The target was a CBS domain-containing protein from Nitrososphaeria.

Target sequence: MLPEIKDIARKRKFLGLTQTELARLAGVSQSLIAKIEAGKTETSYSKAKAIFDTLERLRLKGTKRASDVMVKDIISVSSDDTVERAVNLMNEHAISQMPVFEKGAIVGSISERILVKLVSNGHSFQKLLKGKVRDVMNDSFPTVAEDTPLELLSSLLNFYPAVLVTRKDKLMGLVTRSDLLRPQYS

Starting minibinder sequence: NDEVVRRVREARREGREEFRRLFPDFPDRSYAYFDFDDLDAGSSDPDLVEFRRRYFLRVLEILSEADQ

This is the structural model for those sequences.
Amino acid sequence: MLPEIKDIARKRKFLGLTQTELARLAGVSQSLIAKIEAGKTETSYSKAKAIFDTLERLRLKGTKRASDVMVKDIISVSSDDTVERAVNLMNEHAISQMPVFEKGAIVGSISERILVKLVSNGHSFQKLLKGKVRDVMNDSFPTVAEDTPLELLSSLLNFYPAVLVTRKDKLMGLVTRSDLLRPQYS
Amino acid sequence: NDEVVRRVREARREGREEFRRLFPDFPDRSYAYFDFDDLDAGSSDPDLVEFRRRYFLRVLEILSEADQ
């Protein structure tokens, strides 16, 4: 069911768009937007659809939250675990990174990437495996609340491979860079 | 050191080529910063899970051989 043409001005203004900005994004002229909003013209189905599809896409982008896109089944390790256990978990679950906990708090992260870096810098892999996660882990991934807008997540993921989603310091989920850099979200 | 870096880079390149061949419908648009380390661990597709596991095991082999 198509929205009513008279709603275009309301939807545009709610999103903070000028008529010129909406026209550019929808692939129509600004004068067409102005005439439609003034009630002075009819528009073709295809132009109306382009305008409404643009408004809906921008609305959805602004309403999606971290909880809408996060992965809930998070595999983790303790800072006191051996690196070997972390590697075994990464292999068993087919993952390349995970958060590190100490006494219920998120204290760091461990990944394939840090292990490659350490070995490439001259560390023995066999000695690393016998060591503790706390001695090789990176800083924690950034954390956000469940209601964090998708646009903020996208900004953080320009700088971090993953973002953790928490509620009152409890880990609720994880969002990875690859998931948000696919075409449907960019 | 340099040999580990080279071998891991080669494994990533070969893995990316194999991934595209095995999963042609997967939306990989050649983003410059796409990285196997960032592959979604939450996927339930058994073929994708097995591919990621094989890639990870190849990297572990490279790391283990560097001790020698």

All structures and effects on binding described here were computed from models of the interface, and none was measured.

Step 1 applied V4H/Y31F to the starting binder, and predicted affinity decreased sharply. The variant could not be placed reliably on the target. Binder V4, in the first helix, had rested against target V119 and S120, whereas loop residue Y31 had no lasting contact. A larger, polar histidine may have suited the valine's site poorly, but the changes were not separated.

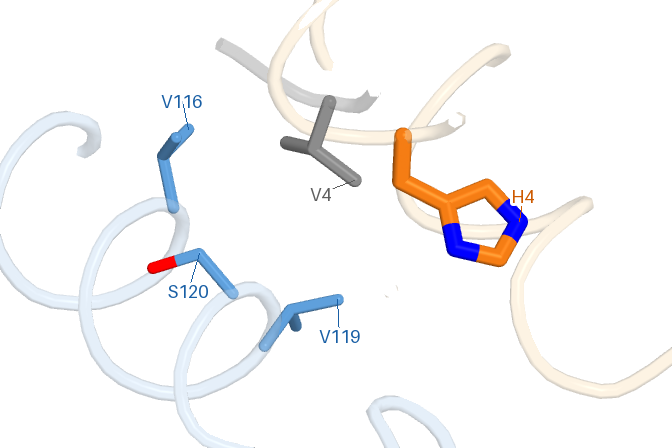
Binder change V4H beside target V116, V119 and S120, with the old side chain in gray, the new one in orange and target residues in blue. In every panel, a dashed line is a polar contact in that particular model; some don't hold up in repeat predictions, and the text doesn't count them.

In step 2, R29Q/Y33L/L63F weakened the modelled interaction. In the binder's second helix, F63 occupied the same hydrophobic patch as the leucine, formed by target L115, V116, V119 and F125. Loop residue 33 lost its contact with target L181, and position 29 stayed out of the interface. Binder P27 reached target P183, but F26 left target R182 and V59 left target E112. Lost packing may have explained the decline.

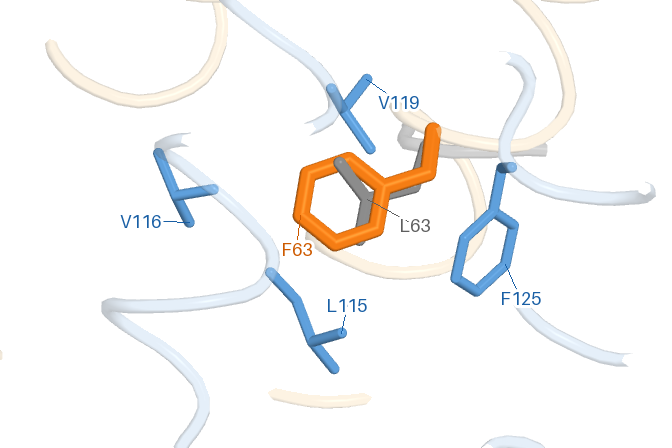
Binder change L63F with target L115, V116, V119 and F125.

Step 3, R53F/L63V, greatly reduced predicted binding and left the binder's placement uncertain. Binder R53, in the second helix, had hydrogen-bonded to the backbone of target N91 and E92, which a phenylalanine side chain cannot do. The shorter valine may also have underfilled the hydrophobic patch around binder position 63.

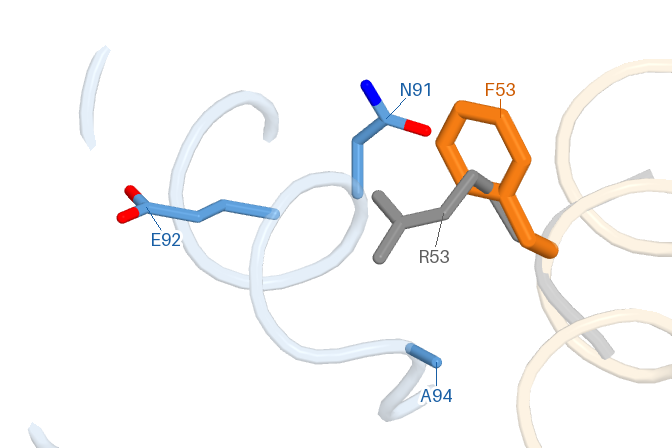
Binder change R53F near target N91, E92 and A94, with the variant laid onto the earlier design's pose.

With D38P/L39D/V59A in step 4, the modelled interaction became much weaker, and no dependable pose emerged. Binder loop residue D38 had formed a salt bridge with target R177 and a backbone hydrogen bond to target S178. Its neighbour L39 had grazed target S178, and V59 had lain against target E112. The changes moved a charge, restricted the loop backbone and trimmed a helix contact, any of which could have mattered.

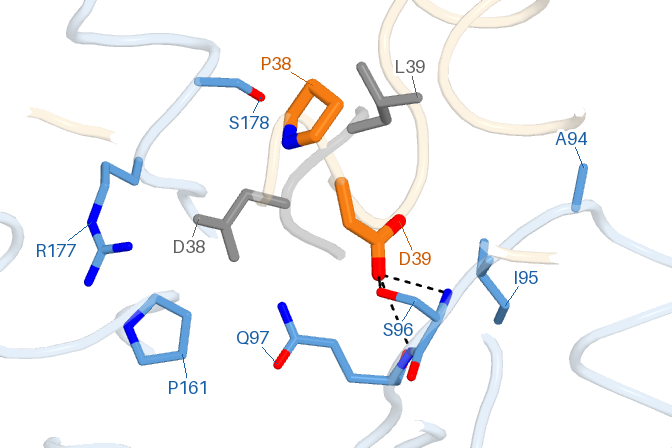
Binder changes D38P/L39D with target A94, I95, S96, Q97, P161, R177 and S178.

Step 5 introduced R9A/D40Q/G42P, and predicted affinity increased. Binder D40 had made no consistent contact, but the longer, neutral glutamine hydrogen-bonded to target Q97 and lay against Q97 and T176. Binder G42 had only brushed target V71, whereas proline met target I95 and may have steadied the loop. Binder A41 gained target V71, F26 lost target R182, and position 9 remained outside the interface. The new loop contacts were the likeliest source of the gain, and all three changes entered the working design.

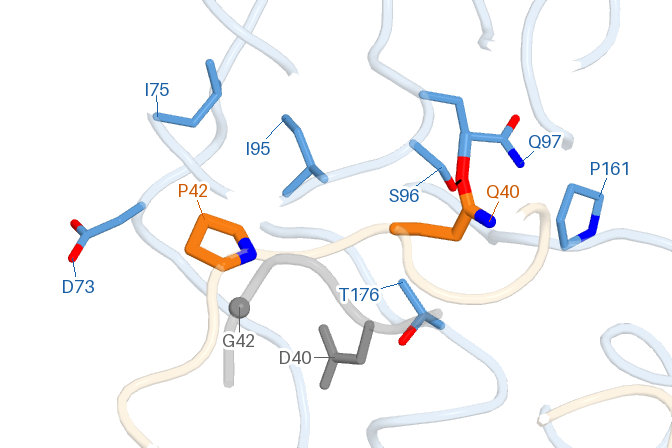
Binder changes D40Q/G42P with target D73, I75, I95, S96, Q97, P161 and T176, the old binder laid onto the new pose.

In step 6, V4K/F26M/Q40E caused a large decrease in predicted affinity, with no trustworthy placement. Lysine put a charge where binder V4 had met target V119 and S120. Glutamate kept the length of binder Q40 but replaced its amide with a charged group, possibly unsuited to the site at target Q97. Binder F26 had no regular contact to lose.

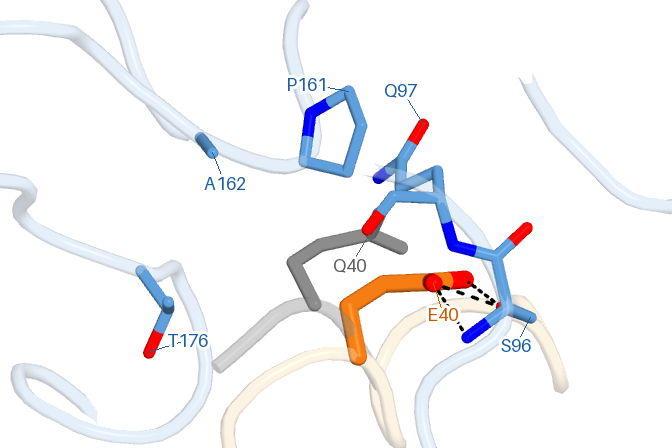
Binder change Q40E with target S96, Q97, P161, A162 and T176.

Predicted binding was also greatly reduced by P27M/S30V/R53H in step 7, and the pose was again unresolved. Binder P27 had been free of lasting contacts, and S30 had only skimmed target L181. Histidine was perhaps too short to reproduce the bonds from binder R53 to the backbone of target N91 and E92, although the loop changes could have contributed.

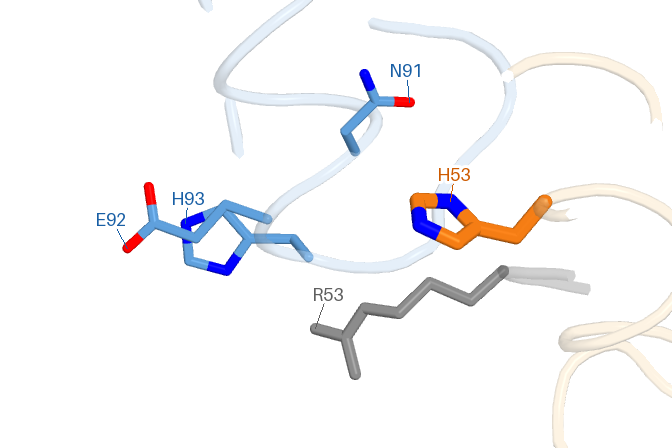
Binder change R53H with target N91, E92 and H93.

Step 8, D38P/V59I, left predicted binding essentially unchanged, and the working design was retained. Binder P38 gave up the aspartate's bonds to target R177 and S178, and I59 only grazed target E112 and V116. Binder D37 traded contacts with target Q97 and R113 for a hydrogen bond to S96, while binder R12 formed a salt bridge with target E112. The bridge to target R177 thus appeared dispensable in this setting.

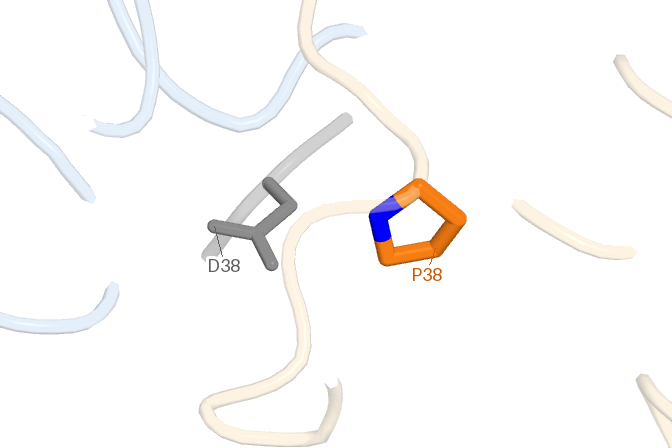
Binder change D38P, with the old binder laid onto the new pose and no target residue close enough to be drawn.

In step 9, L39V/A41P made little difference to the modelled interaction and was not kept. Binder L39 had formed a backbone-to-backbone hydrogen bond with target S96, whereas V39 instead nestled against target Q97, F141, A162 and T176. Binder P41 only brushed target V71, where alanine had packed, and a few nearby residues. Binder R12 and Y55 gained polar bonds to target E112, so gains and losses may have balanced.

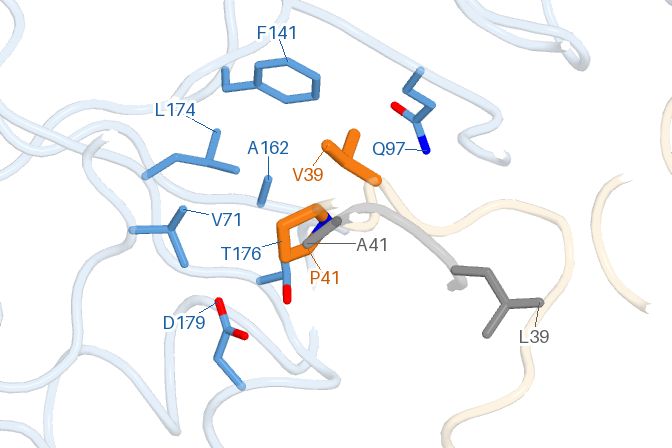
Binder changes L39V/A41P with target V71, Q97, F141, A162, L174, T176 and D179, the old binder laid onto the new pose.

Predicted affinity stayed about level with S30L/V59I in step 10. Leucine at binder position 30 made fuller contact with target L181 than serine had, and I59 lay against target E112 as valine had. Binder Y55 gained a hydrogen bond to target E112, while R53 lost its packing against target E92. The added hydrophobic bulk seemed tolerated but brought no net benefit, and neither change was kept.

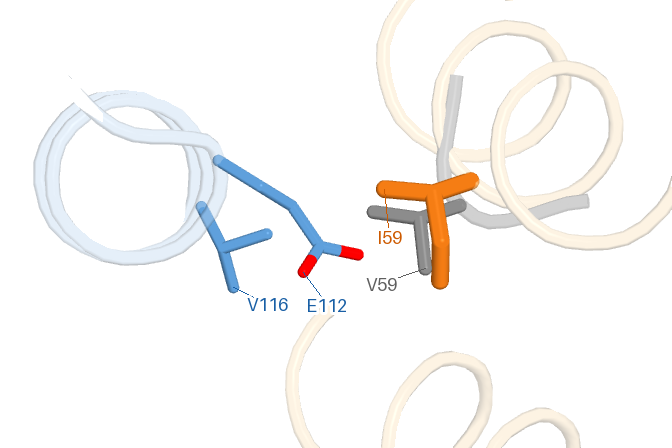
Binder change V59I with target E112 and V116.

Step 11 combined V4H/L60M and made the modelled interaction far weaker. The binder shifted, and its H4 hydrogen-bonded to target N121 in place of the valine's contacts with V119 and S120. Binder L60 had covered target V87, but M60 moved to target L115, V116, V119 and F125, the patch used by binder L63. Binder R53 also lost its bond to target N91. The second helix appeared to have slipped out of register, through either change or both.

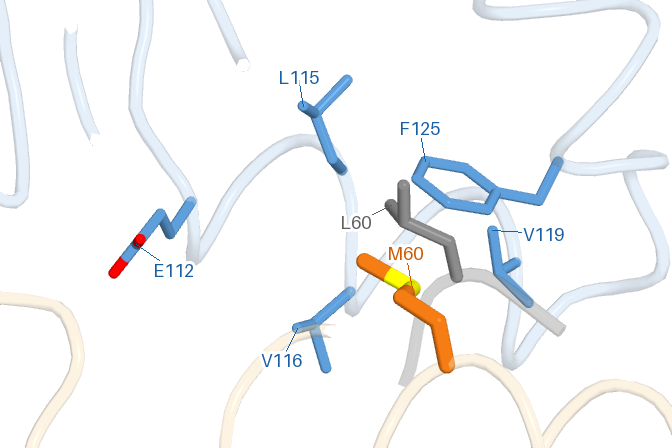
Binder change L60M with target E112, L115, V116, V119 and F125, the old binder laid onto the new pose.

In step 12, predicted affinity fell steeply with P42Y/F56L/L63V. Binder Y42 reached beyond target I95 to V71, I75 and L174, but the second helix lost coverage. Binder L56 kept target M90 and E112 while losing V87 and N91, and binder V63 no longer reached target L115. Shrinking these hydrophobic side chains plausibly cost more than the tyrosine added.

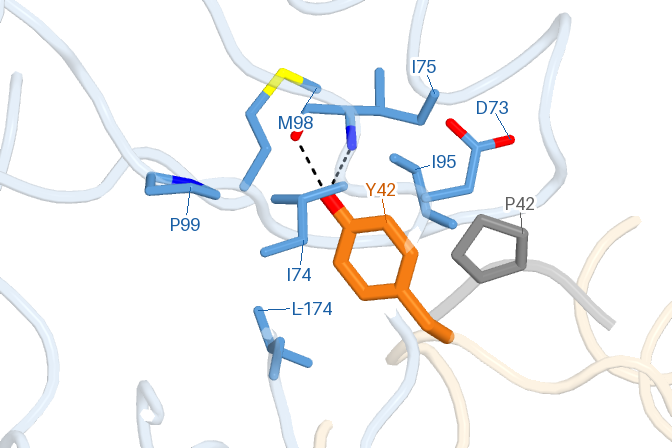
Binder change P42Y with target D73, I74, I75, I95, M98, P99 and L174.

Step 13, Q40H/V59N, reduced predicted binding by a wide margin. Binder H40 preserved the glutamine's contacts with target Q97 and T176 and added A162, while binder N59 added a hydrogen bond to target E112. Binder F36 and D37 lost backbone bonds to target S96 and Q97, but those had also vanished harmlessly in step 8. The contacts did not explain the size of the decline.

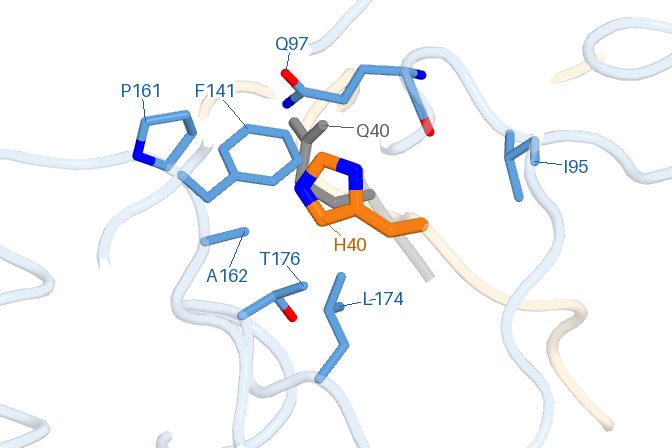
Binder change Q40H with target I95, Q97, F141, P161, A162, L174 and T176.

With L39V/S64A in step 14, the modelled interaction became stronger. Binder V39 sat against target I95 and extended the leucine's backbone pairing with target S96 to Q97, consistent with valine's preference for extended conformations. In the second helix, binder A64 packed against target F125, which serine had only grazed. Binder D38, Q40 and P42 gained target P161, F141 and I75, respectively, while F36 and D37 lost their backbone bonds to target S96 and Q97. Both changes joined the working design. Since L39V had brought no gain alongside A41P, its separate contribution remained unclear.

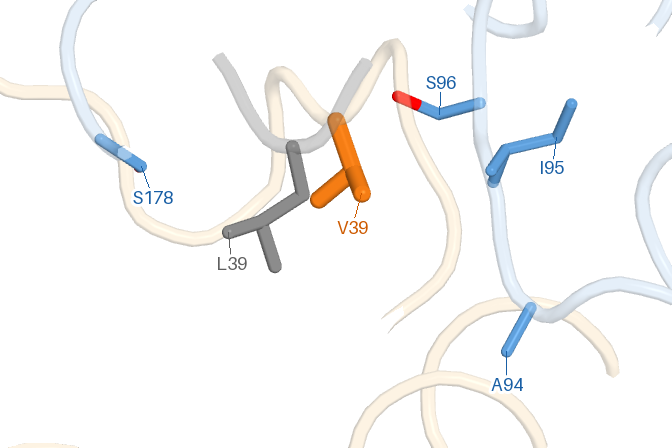
Binder change L39V with target A94, I95, S96 and S178.

Step 15, Y33K/R52F, produced a large drop in predicted affinity. Binder K33, like the tyrosine, only skimmed target R177, and F52 lost the arginine's faint contact with target A94. Binder V39 left target I95, although D38 gained salt bridges with target R113 and R177. These modest differences offered no clear account of so large an effect.

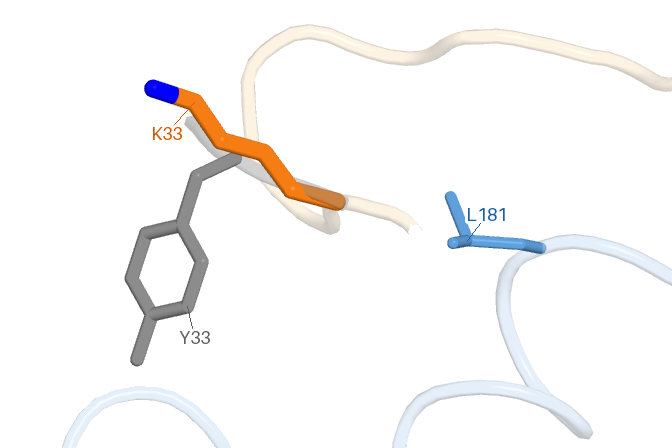
Binder change Y33K with target L181, the old binder laid onto the new pose.

In step 16, V5L/Y33K left predicted binding about the same and was not adopted. In the binder's first helix, L5 made firmer contact with target S120 than valine had. Binder K33 lay against target N158 and R177 and made a backbone hydrogen bond to R177. This tolerance of lysine pointed to R52F as the likelier liability in step 15, unless V5L had compensated here.

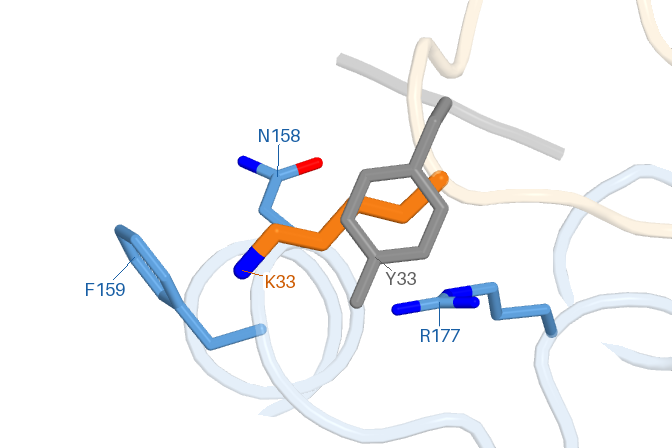
Binder change Y33K with target N158, F159 and R177.

Step 17, N1S/D38P, weakened the modelled interaction. Binder S1 lost the asparagine's packing and backbone bond with target S120. The pose shifted, and binder P38 lay against target Q97, F141, A162 and L174 rather than P161. Binder D37 and V39 lost their backbone bonds to target S96. Proline had been tolerated in step 8, so any cost probably depended on the surrounding sequence.

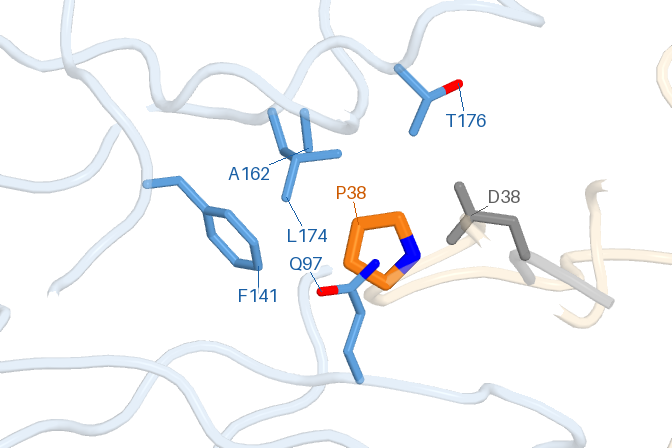
Binder change D38P with target Q97, F141, A162, L174 and T176, the old binder laid onto the new pose.

Predicted affinity decreased with S30L/D38P/A41P in step 18. Binder L30 kept the serine's contact with target L181, and P41 settled against target I95, which alanine had only brushed. The pose shifted, with binder P38 leaving target P161 and pairing its backbone with S96 and Q97. Binder V39 lost target I95, and D35 lost its salt bridge with target R113. The prolines may have forced the loop into a less favorable register.

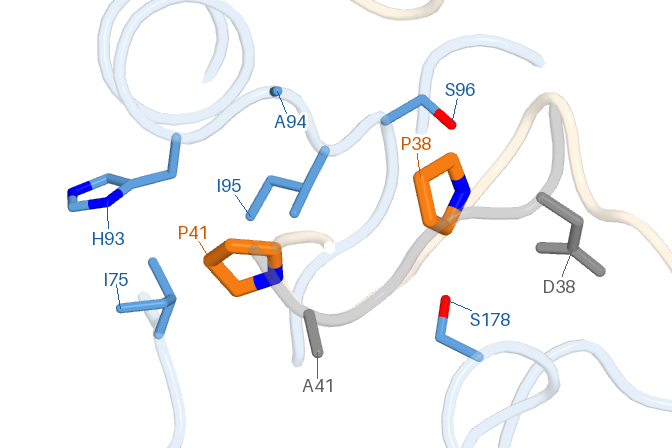
Binder changes D38P/A41P with target I75, H93, A94, I95, S96 and S178, the old binder laid onto the new pose.

The best design was the working design from step 14, carrying R9A/L39V/D40Q/G42P/S64A. Its interface was modelled with confidence, and its predicted binding was greatly improved over the start.

Final minibinder sequence: NDEVVRRVAEARREGREEFRRLFPDFPDRSYAYFDFDDVQAPSSDPDLVEFRRRYFLRVLEILAEADQ

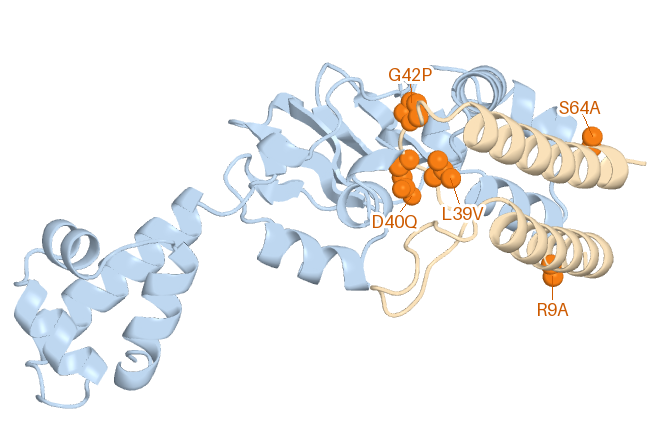
The whole final complex, with the target in pale blue, the binder in pale orange and side chains that differ from the start as orange spheres.

The predictions favored a binder whose second helix covered the target's hydrophobic surface, with F56 against target V87 and M90, L60 against V87 and F125, L63 against L115, V116, V119 and F125, and a small A64 beside F125. Polar residues flanked this face, with binder R53 bonding to the backbone of target N91 and D67 to target S124, F125 and Q126. In the first helix, small hydrophobic V4 and V8 met target V119 and V116.

In the loop, the models favored binder V39 pairing with the backbone of target S96 and Q97, a neutral Q40 bonding to target Q97, and P42 against target I75 and I95. Acidic binder D35 and D37 complemented target R113.

The predictions argued against polar or charged residues at binder position 4, aromatic replacements for R52 or R53, and smaller side chains at 56 or 63. Replacing Q40 or L60, putting alanine or asparagine at 59, or adding proline at 38 to the final loop also accompanied losses. Because changes always came in groups, these preferences were inferred from combinations, and added contacts alone did not ensure stronger predicted binding.